# Mutating a nanobody against a DNA-binding protein from Cytophagales

The target, a DNA-binding protein from Cytophagales: MLHLLKKAQTGVRTREDVYTEFKTLVNMSPLELENWLETKTSRTPGQDTCESELVIDKKISRKLIKILLKKKIMLTKGEYECMDTIVNHINQLYNHKPTNDILVSNWRYALMNLGHDPLKVLEN

The starting nanobody, numbered sequentially along its chain: QVQLVESGGGLVQPGGRLRLSCAASGFTNPPFTMQWYRQSPGTERELVAAINTLNGRTDYGDSVKGRFTISRDNAKTTVYLEMNSLKPEDTATYYCSALGSGQRYWGRGTQVTVSS

Predicted structure:
């Protein structure tokens, strides 16, 4: 009973919440992301069958580039759904952050396929 | 289970100060966006302050800029709201909120009353 009094209540995640999180987490420019996706290294996540959560569909990464080139007012319902998917996937990958060797990890490379480079994150 | 527990509310005179705390627990990863909202009876909740825990960026509502400061203790996953130069119109229930894990989370709120 008393533990339930401290439980946080959940609210509906709005399009504005999705946009806020997307702008927070996606820290690669369209040019950086396009150049990254041309590398062999961007394709290494998920080559081991035990790493299926690291596999990022290239269609999502290319749709992300298109989203980044649009003004906010031009974003469609489908693009907000894509942004929501990307934000959720980045959060899921952070559940499995490696303790070392981040620079050359498939974890980092998978995040970069979603437009997020963890090496750009400020330590707080 | 996710918990957001506010503390530090109370009764204070105009011109006074208070420090609110929000202890976050039960998240698999610390939330990337943490916020303070407030609500007076008969009004909608309004954003007071926000902090991006990845890059340290802060934002404030216009009515509190220069008077309130949001900050975070990364080691304890605690967010603070330092409130200075308090006015009667700051009287409200203050809610901690977090964006993460696909949802928005709310604490139960803590009352701040600014009155002579």
């Amino acid at each position: 009973m008393l533990h339930l009094l401290k439980k946080a209540q959940t609210g509906v995640r709005t399009r504005e919440d999705v946009y806020t999180e997307f702008k927070t987490l996606v820290n690669m420019s369209p040019l950086e992301l396009e150049n990254w996706l041309e590398t062999k290294t961007s394709r290494t996540p998920g080559q081991d069958t035990c790493e299926s959560e690291l596999v990022i569909d290239k269609k999502i990464s290319r749709k992300l580039i298109k989203i980044l080139l649009k003004k906010k007012i031009m974003l469609t319902k489908g693009e907000y759904e894509c942004m929501d998917t990307i934000v959720n996937h980045i959060n899921q990958l952070y559940n499995h952050k490696p303790t070392n060797d981040i620079l050359v990890s498939n974890w980092r490379y998978a995040l970069m396929n979603l437009g997020h480079d963890p090496l750009k994150v400020l330590e707080n | 289970q996710v918990q957001l527990v506010e503390s530090g509310g109370g009764l204070v005179q105009p011109g006074g100060r208070l420090r609110l705390s929000c202890a976050a627990s039960g998240f698999t990863n610390p939330p990337f966006t943490m916020q303070w909202y407030r609500q007076s009876p008969g009004t909608e909740r309004e954003l007071v302050a926000a902090i991006n825990t990845l890059n340290g960026r802060t934002d404030y509502g216009d009515s509190v800029k220069g008077r309130f400061t949001i900050s975070r203790d990364n080691a304890k996953t605690t967010v603070y709201l330092e409130m200075n130069s308090l006015k009667p119109e700051d009287t409200a229930t203050y809610y901690c909120s977090a964006l993460g894990s696909g949802q928005r989370y709310w604490g139960r709120g803590t009352q701040v009353t600014v009155s002579s």

All structures and effects on binding described here come from computed models of the complex, and none has been measured.

## Step 1: Ser101Asn

What happens when Ser101, in the binder's CDR3 loop, becomes asparagine?

Prediction: Ser101Asn is computed to be favorable and enters the working design. Serine only grazes target Asn91, and asparagine has no consistent partner, so local contacts do not explain the gain. Elsewhere, binder framework residue Arg108 picks up a hydrogen bond to the backbone of target Leu5.

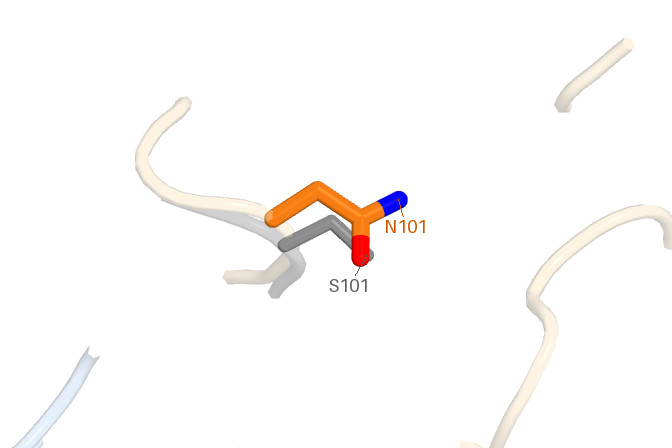
Ser101Asn, with no target residue near enough to draw; close-ups show old side chains in gray, new ones in orange and target residues in blue. Throughout, dashed lines are the polar contacts of just the one model drawn; a bond that most other predictions lack is treated as absent in the text.

## Step 2: Pro30Arg

How does the complex respond to arginine in place of Pro30 in the binder's CDR1?

Prediction: Pro30Arg is predicted to stabilize the complex and is carried forward. Proline makes no lasting contact, whereas arginine lies against target Tyr94 and hydrogen-bonds to target Asn95 and the backbone of Asn91. Its reach and hydrogen-bond donors probably suit this polar, aromatic stretch of helix. Binder Pro31 and Leu54 also gain packing, while Thr28 and Asn29 give up contacts.

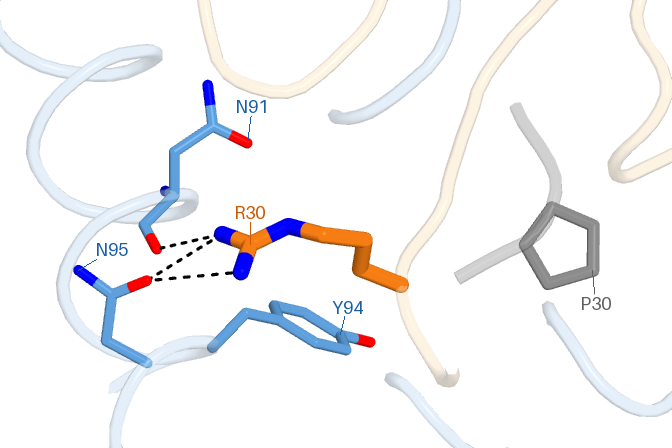
Pro30Arg near target Asn91, Tyr94 and Asn95, with the old binder overlaid on the new pose.

## Step 3: Arg30Pro + Asn55Thr

What follows if binder position 30 returns to proline while Asn55 in CDR2 becomes threonine?

Prediction: The calculation strongly disfavors Arg30Pro + Asn55Thr, so the pair is dropped. Position 30 loses its hold on target Asn91, Tyr94 and Asn95, and the binder shifts. Position 55 trades a faint contact with target Asn124 for packing against Val121. Losing arginine is a plausible cause, given step 2, but threonine may contribute.

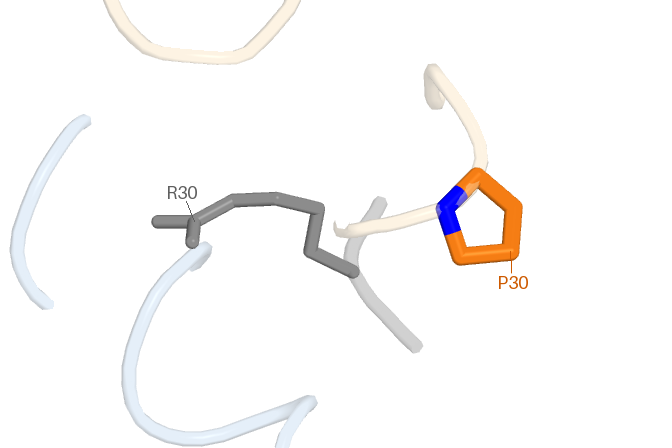
Arg30Pro, with the old binder overlaid on the new pose and no target residue near enough to draw.

## Step 4: Gly102Asn

What is the effect of giving Gly102 in the binder's CDR3 an asparagine side chain?

Prediction: Gly102Asn is computed to be roughly neutral, and glycine stays. Both residues hydrogen-bond through their backbone to target Arg13 and Glu21. Asparagine adds packing and hydrogen bonds with target Asn88 and Asn91, but binder Arg104 stops packing against target Asp17. The gains and loss may cancel: extra contacts need not improve a design.

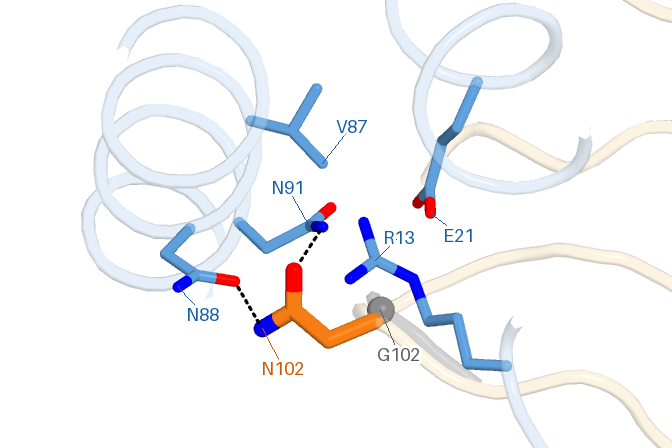
Gly102Asn among target Arg13, Glu21, Val87, Asn88 and Asn91.

## Step 5: Asn101Val + Tyr105Ile

How does the binder fare with branched hydrophobic residues at CDR3 positions 101 and 105?

Prediction: Asn101Val + Tyr105Ile is predicted to destabilize the complex greatly and is set aside. In the working design, the Asn101 backbone now hydrogen-bonds to target Glu21, and Tyr105 rests against target Ala8 and Thr10. The variant cannot be placed reliably. Isoleucine may be a poor substitute for the flat ring, though the two mutations cannot be judged separately.

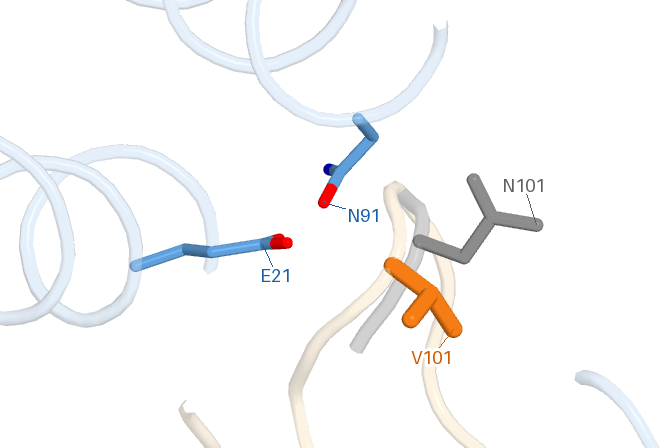
Asn101Val beside target Glu21 and Asn91.

## Step 6: Arg104Tyr

What happens when tyrosine replaces Arg104 in the binder's CDR3?

Prediction: Arg104Tyr is computed to be highly unfavorable, so arginine remains. Arginine packs against target Asp17, forms a salt bridge with it, and shares a backbone hydrogen bond with target Gly11. The variant docks differently, with tyrosine against target Glu32 and Lys120 and hydrogen-bonded to Asp117. This suggests that the charge pair helps set the original orientation.

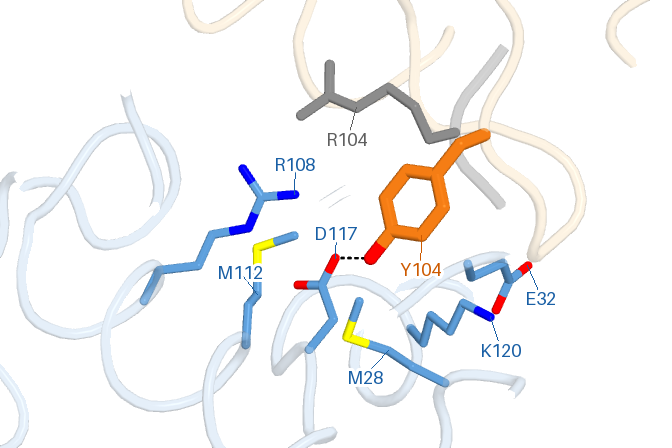
Arg104Tyr with target Met28, Glu32, Arg108, Met112, Asp117 and Lys120, the old binder overlaid on the new pose.

## Step 7: Gly100Arg

What does arginine do in place of the binder's CDR3 residue Gly100?

Prediction: Gly100Arg is heavily disfavored by the calculation and is discarded. Glycine just brushes target Glu21, and the variant has no dependable pose. A nearby acid evidently does not guarantee a useful salt bridge; the geometry may not suit a long, charged side chain.

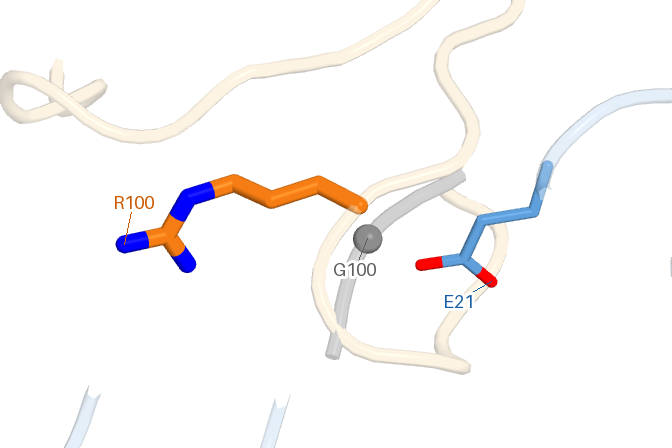
Gly100Arg next to target Glu21.

## Step 8: Asn101Ser + Arg104Thr

What comes of putting small hydroxyl side chains at binder CDR3 positions 101 and 104?

Prediction: A large destabilization is predicted for Asn101Ser + Arg104Thr, and neither is kept. Beforehand, Asn101 bonds to target Glu21, and Arg104 to target Gly11 and Asp17; afterward, the binder's placement is uncertain. Threonine cannot form the salt bridge, but serine also undoes step 1, so both may matter.

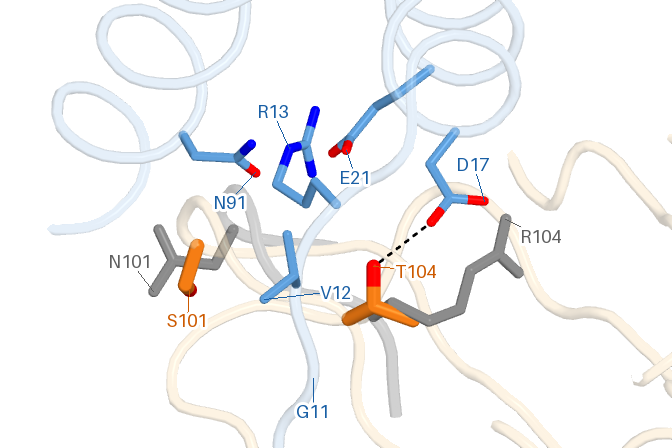
Arg104Thr + Asn101Ser with target Gly11, Val12, Arg13, Asp17, Glu21 and Asn91.

## Step 9: Pro31Gly

How does exchanging Pro31 for glycine in the binder's CDR1 affect the complex?

Prediction: Pro31Gly is computed to be very unfavorable, and proline is retained. Its ring sits against target Leu25 and Tyr94, whereas glycine hardly reaches Leu25. Binder Arg30 also loses target Tyr94 and Asn95, and binder Asn101 loses its bond to target Glu21. Proline probably supplies both nonpolar surface and stiffness that positions its neighbors.

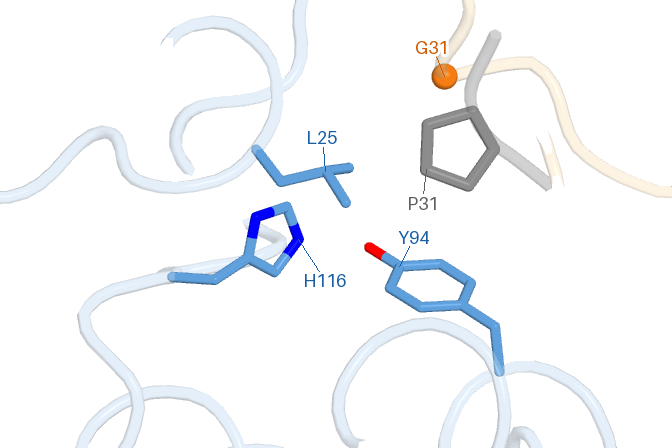
Pro31Gly near target Leu25, Tyr94 and His116.

## Step 10: Arg30Ser

What if the binder's CDR1 residue Arg30 is shortened to serine?

Prediction: The calculation strongly disfavors Arg30Ser, leaving the working design unchanged. Arginine's hydrogen bonds to target Asn91 and Asn95 and its packing against Tyr94 give way to glancing contacts with Asn91 and Tyr94. Serine is polar too, but appears too short to do the same job.

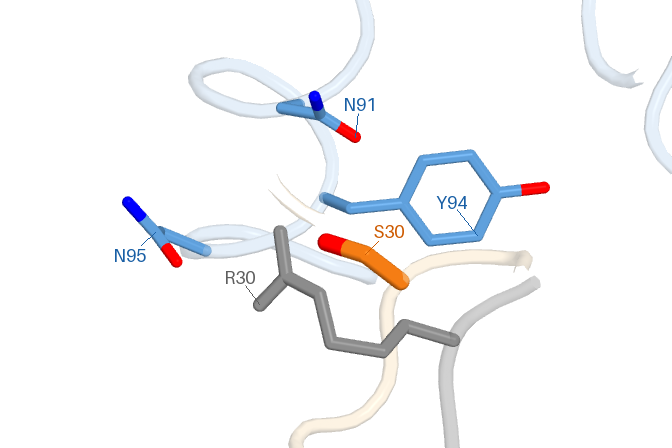
Arg30Ser with target Asn91, Tyr94 and Asn95.

## Step 11: Thr33Asp

What results from aspartate at Thr33 in the binder's CDR1?

Prediction: Thr33Asp is predicted to destabilize the complex severely and is not adopted. Threonine makes only slight contact with target Thr24, yet its replacement leaves no trustworthy pose. Repulsion from nearby target Glu21 is a reasonable explanation.

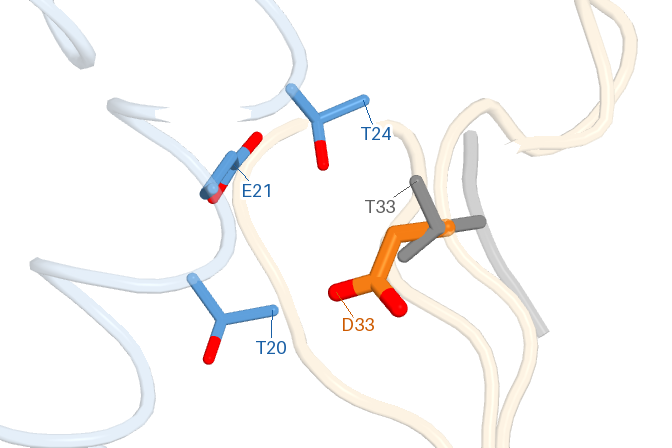
Thr33Asp overlaid on the earlier pose, beside target Thr20, Glu21 and Thr24.

## Step 12: Leu99Lys

How does lysine compare with leucine at binder position 99 in CDR3?

Prediction: Leu99Lys is computed to be far less favorable, so leucine stays. Leucine nestles against target Asp17, Thr20 and Glu21, while the lysine variant finds no reliable placement. Although two of those partners are acidic, the site seems to call for nonpolar packing against their carbon atoms, and burying a charge there may be costly.

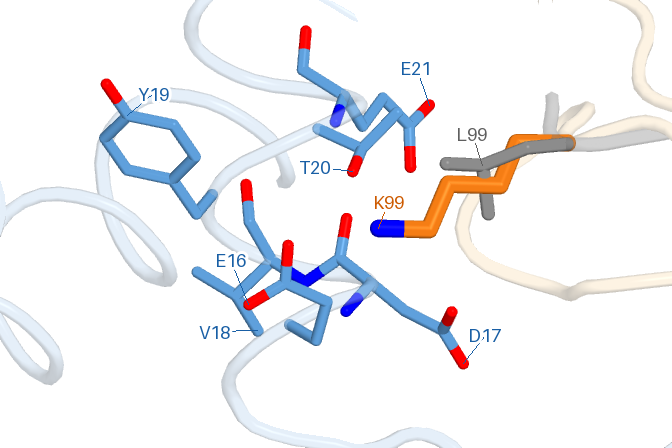
Leu99Lys overlaid on the earlier pose, with target residues Glu16 through Glu21.

## Step 13: Gly100Leu + Arg104Gln

What happens when the binder's CDR3 takes leucine at position 100 and glutamine at 104?

Prediction: Gly100Leu + Arg104Gln is sharply disfavored by the calculation and is dropped. Gly100 has only marginal contact with target Glu21, while Arg104 engages target Gly11 and Asp17. The variant's pose is too uncertain to assign contacts. Glutamine's lack of charge could explain this, but leucine's share is unknown.

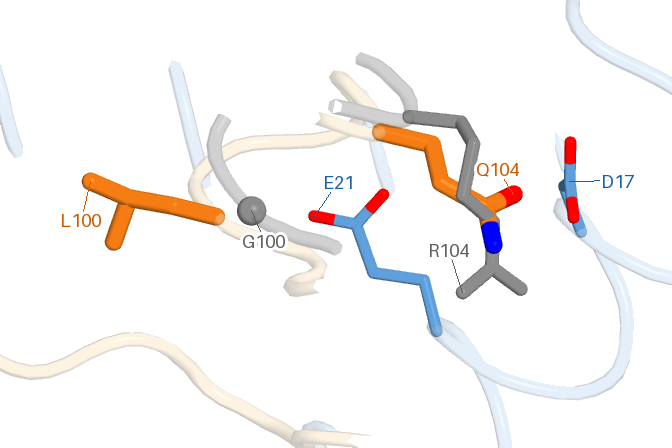
Arg104Gln + Gly100Leu overlaid on the earlier pose, near target Asp17 and Glu21.

## Step 14: Asn29Pro + Tyr105Arg

What is the effect of proline at binder CDR1 position 29 together with arginine at CDR3 position 105?

Prediction: Asn29Pro + Tyr105Arg is predicted to be strongly destabilizing, and both are discarded. Position 29 skims target Tyr94 and Lys97 either way, but Arg105 does not keep tyrosine's packing against target Ala8 and Thr10. The binder shifts, and its first three residues lose contacts with target Lys6, Lys7 and Ala8. The ring may support this region, although proline could also reshape CDR1.

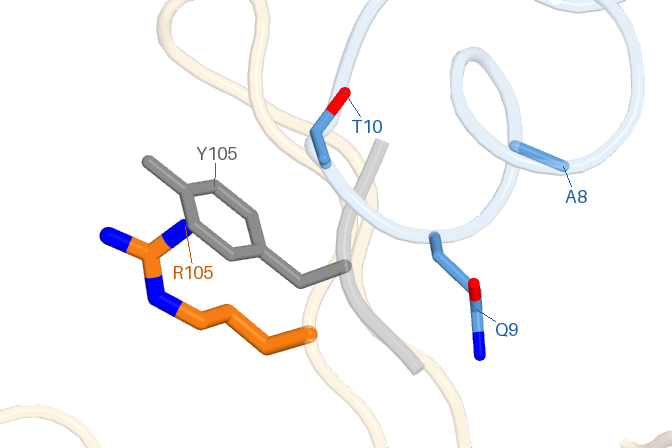
Tyr105Arg beside target Ala8, Gln9 and Thr10.

## Step 15: Asn29Phe + Gly100Tyr

How does the binder fare with aromatic rings at CDR1 position 29 and CDR3 position 100?

Prediction: The calculation favors Asn29Phe + Gly100Tyr, and both join the working design. Where Asn29 only skims target Tyr94 and Lys97, phenylalanine packs against Asn91, Tyr94 and Asn95. Tyr100 lightly touches target Glu21, as glycine does, and also Asn95.

The surrounding contacts rearrange. Binder Phe32 gains packing against target Leu25 and Tyr94, and binder Asn52 bonds to the backbone of target Thr24. Binder Arg30 lets go of target Tyr94 and Asn95, and binder Pro31 of target Leu25. Broader aromatic packing may explain the gain, but neither mutation can be credited alone.

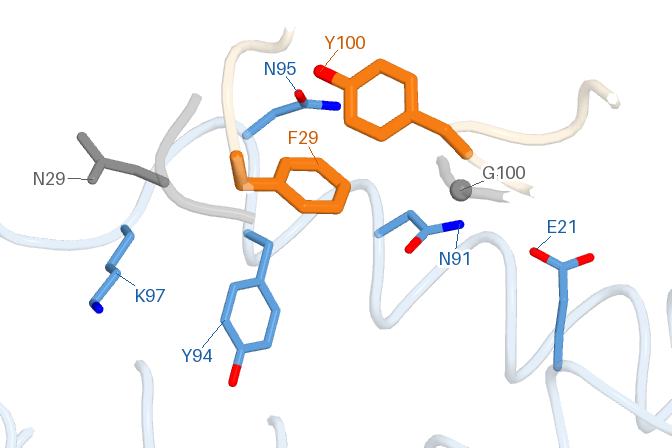
Asn29Phe + Gly100Tyr with target Glu21, Asn91, Tyr94, Asn95 and Lys97.

## Step 16: Tyr100Pro

What follows when Tyr100 in the binder's CDR3 becomes proline?

Prediction: Tyr100Pro is computed to be highly unfavorable, so tyrosine remains. Its light contacts with target Glu21 and Asn95 hardly explain why the variant lacks a reliable pose. Proline restricts the backbone and removes an amide hydrogen, which may prevent a loop shape open to both glycine and tyrosine.

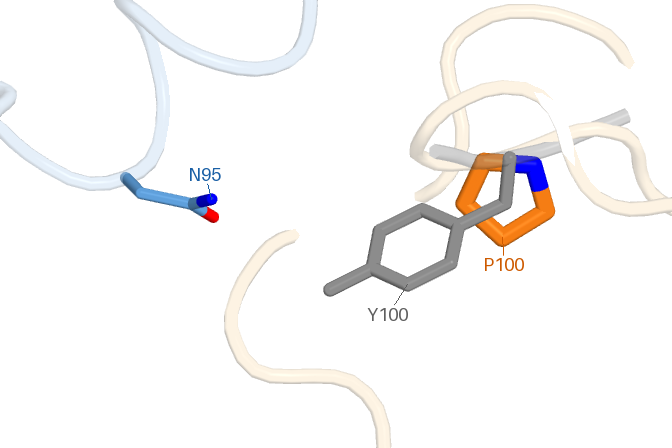
Tyr100Pro near target Asn95.

## Step 17: Thr28Asp + Arg104Gly

What comes of aspartate at binder CDR1 position 28 combined with glycine at CDR3 position 104?

Prediction: Thr28Asp + Arg104Gly is predicted to destabilize the complex greatly and is set aside. Thr28 scarcely meets target Asn95, whereas Arg104 still bonds to target Gly11 and Asp17. No dependable arrangement emerges for the variant. Losing the salt bridge fits the earlier results at position 104, though the added acid may also count.

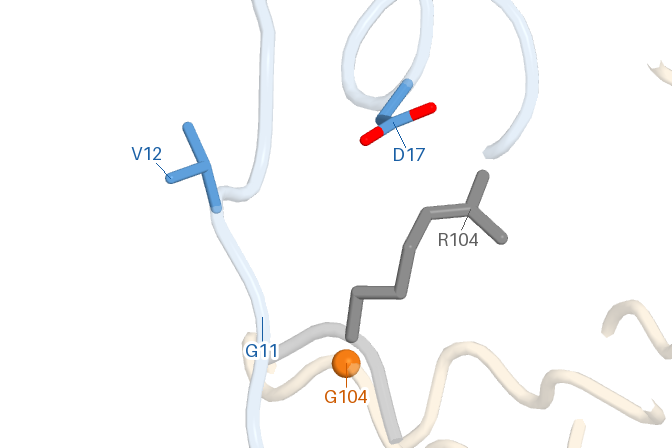
Arg104Gly overlaid on the earlier pose, with target Gly11, Val12 and Asp17.

## Step 18: Tyr100Leu + Asn101Ser

How does the complex respond to leucine and serine at binder CDR3 positions 100 and 101?

Prediction: The calculation heavily disfavors Tyr100Leu + Asn101Ser, and the working design stands. Tyr100 brushes target Glu21 and Asn95, and binder Asn101 now hydrogen-bonds to that same Asn95. The variant cannot be positioned with confidence. Serine may fall short of that bond, or leucine may fit the loop poorly.

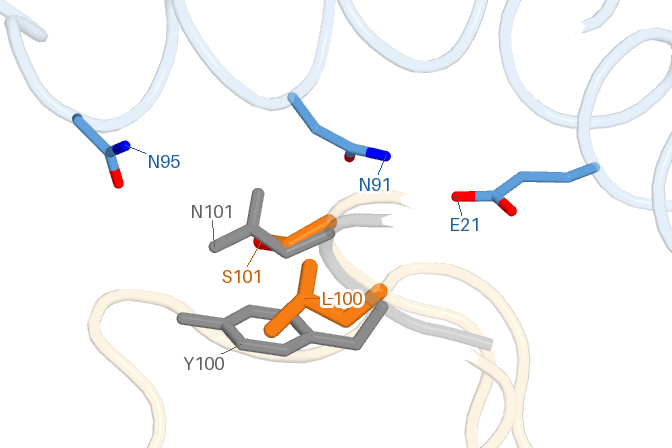
Asn101Ser + Tyr100Leu with target Glu21, Asn91 and Asn95.

## The resulting design: Asn29Phe + Pro30Arg + Gly100Tyr + Ser101Asn

The best design overall comes from step 15 and includes the mutations from steps 1 and 2. It is computed to be far more favorable than the start, with a confidently modelled interface.

Its sequence: QVQLVESGGGLVQPGGRLRLSCAASGFTFRPFTMQWYRQSPGTERELVAAINTLNGRTDYGDSVKGRFTISRDNAKTTVYLEMNSLKPEDTATYYCSALYNGQRYWGRGTQVTVSS

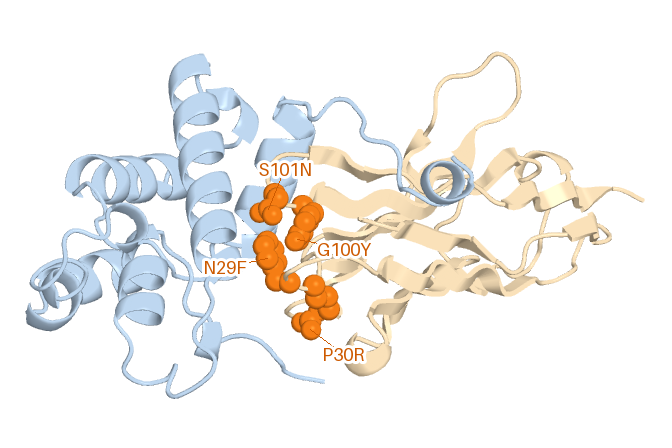
The whole final complex, with the target pale blue, the binder pale orange and the side chains changed by Asn29Phe + Pro30Arg + Gly100Tyr + Ser101Asn as orange spheres.

## What this target wants from a binder

At the target's acidic helix, the predictions favor binder Arg104 for a salt bridge to target Asp17, and nonpolar binder Leu99 against target Asp17, Thr20 and Glu21. Along the target's N-terminal stretch, they favor binder Tyr105 against target Ala8 and Thr10. Backbone hydrogen bonds also join binder Val2, Trp106 and Arg104 to target Ala8, Gln9 and Gly11, respectively, so the framework is part of the interface.

Around target Leu25, Tyr94 and Asn95, the favored binder offers the rings of Phe29 and Phe32 and the amide of Asn101, with Tyr100 accepted alongside Phe29. Binder Arg30 and Pro31 outperform the alternatives tried, although those comparisons precede the rearrangement in step 15. Polar binder residues Thr33 and Asn52 hydrogen-bond to target Thr24, while hydrophobic binder Leu54 meets target Val121 and Leu122.

The predictions argue against replacing binder Arg104, and against lysine at 99, aspartate at 33, glycine at 31, serine or proline at 30, and arginine or proline at 100. Replacing Tyr105 is also disfavored, though only in paired mutations. Overall, they favor preserving the existing salt bridge and close packing over adding positive charge simply because a target acid lies nearby.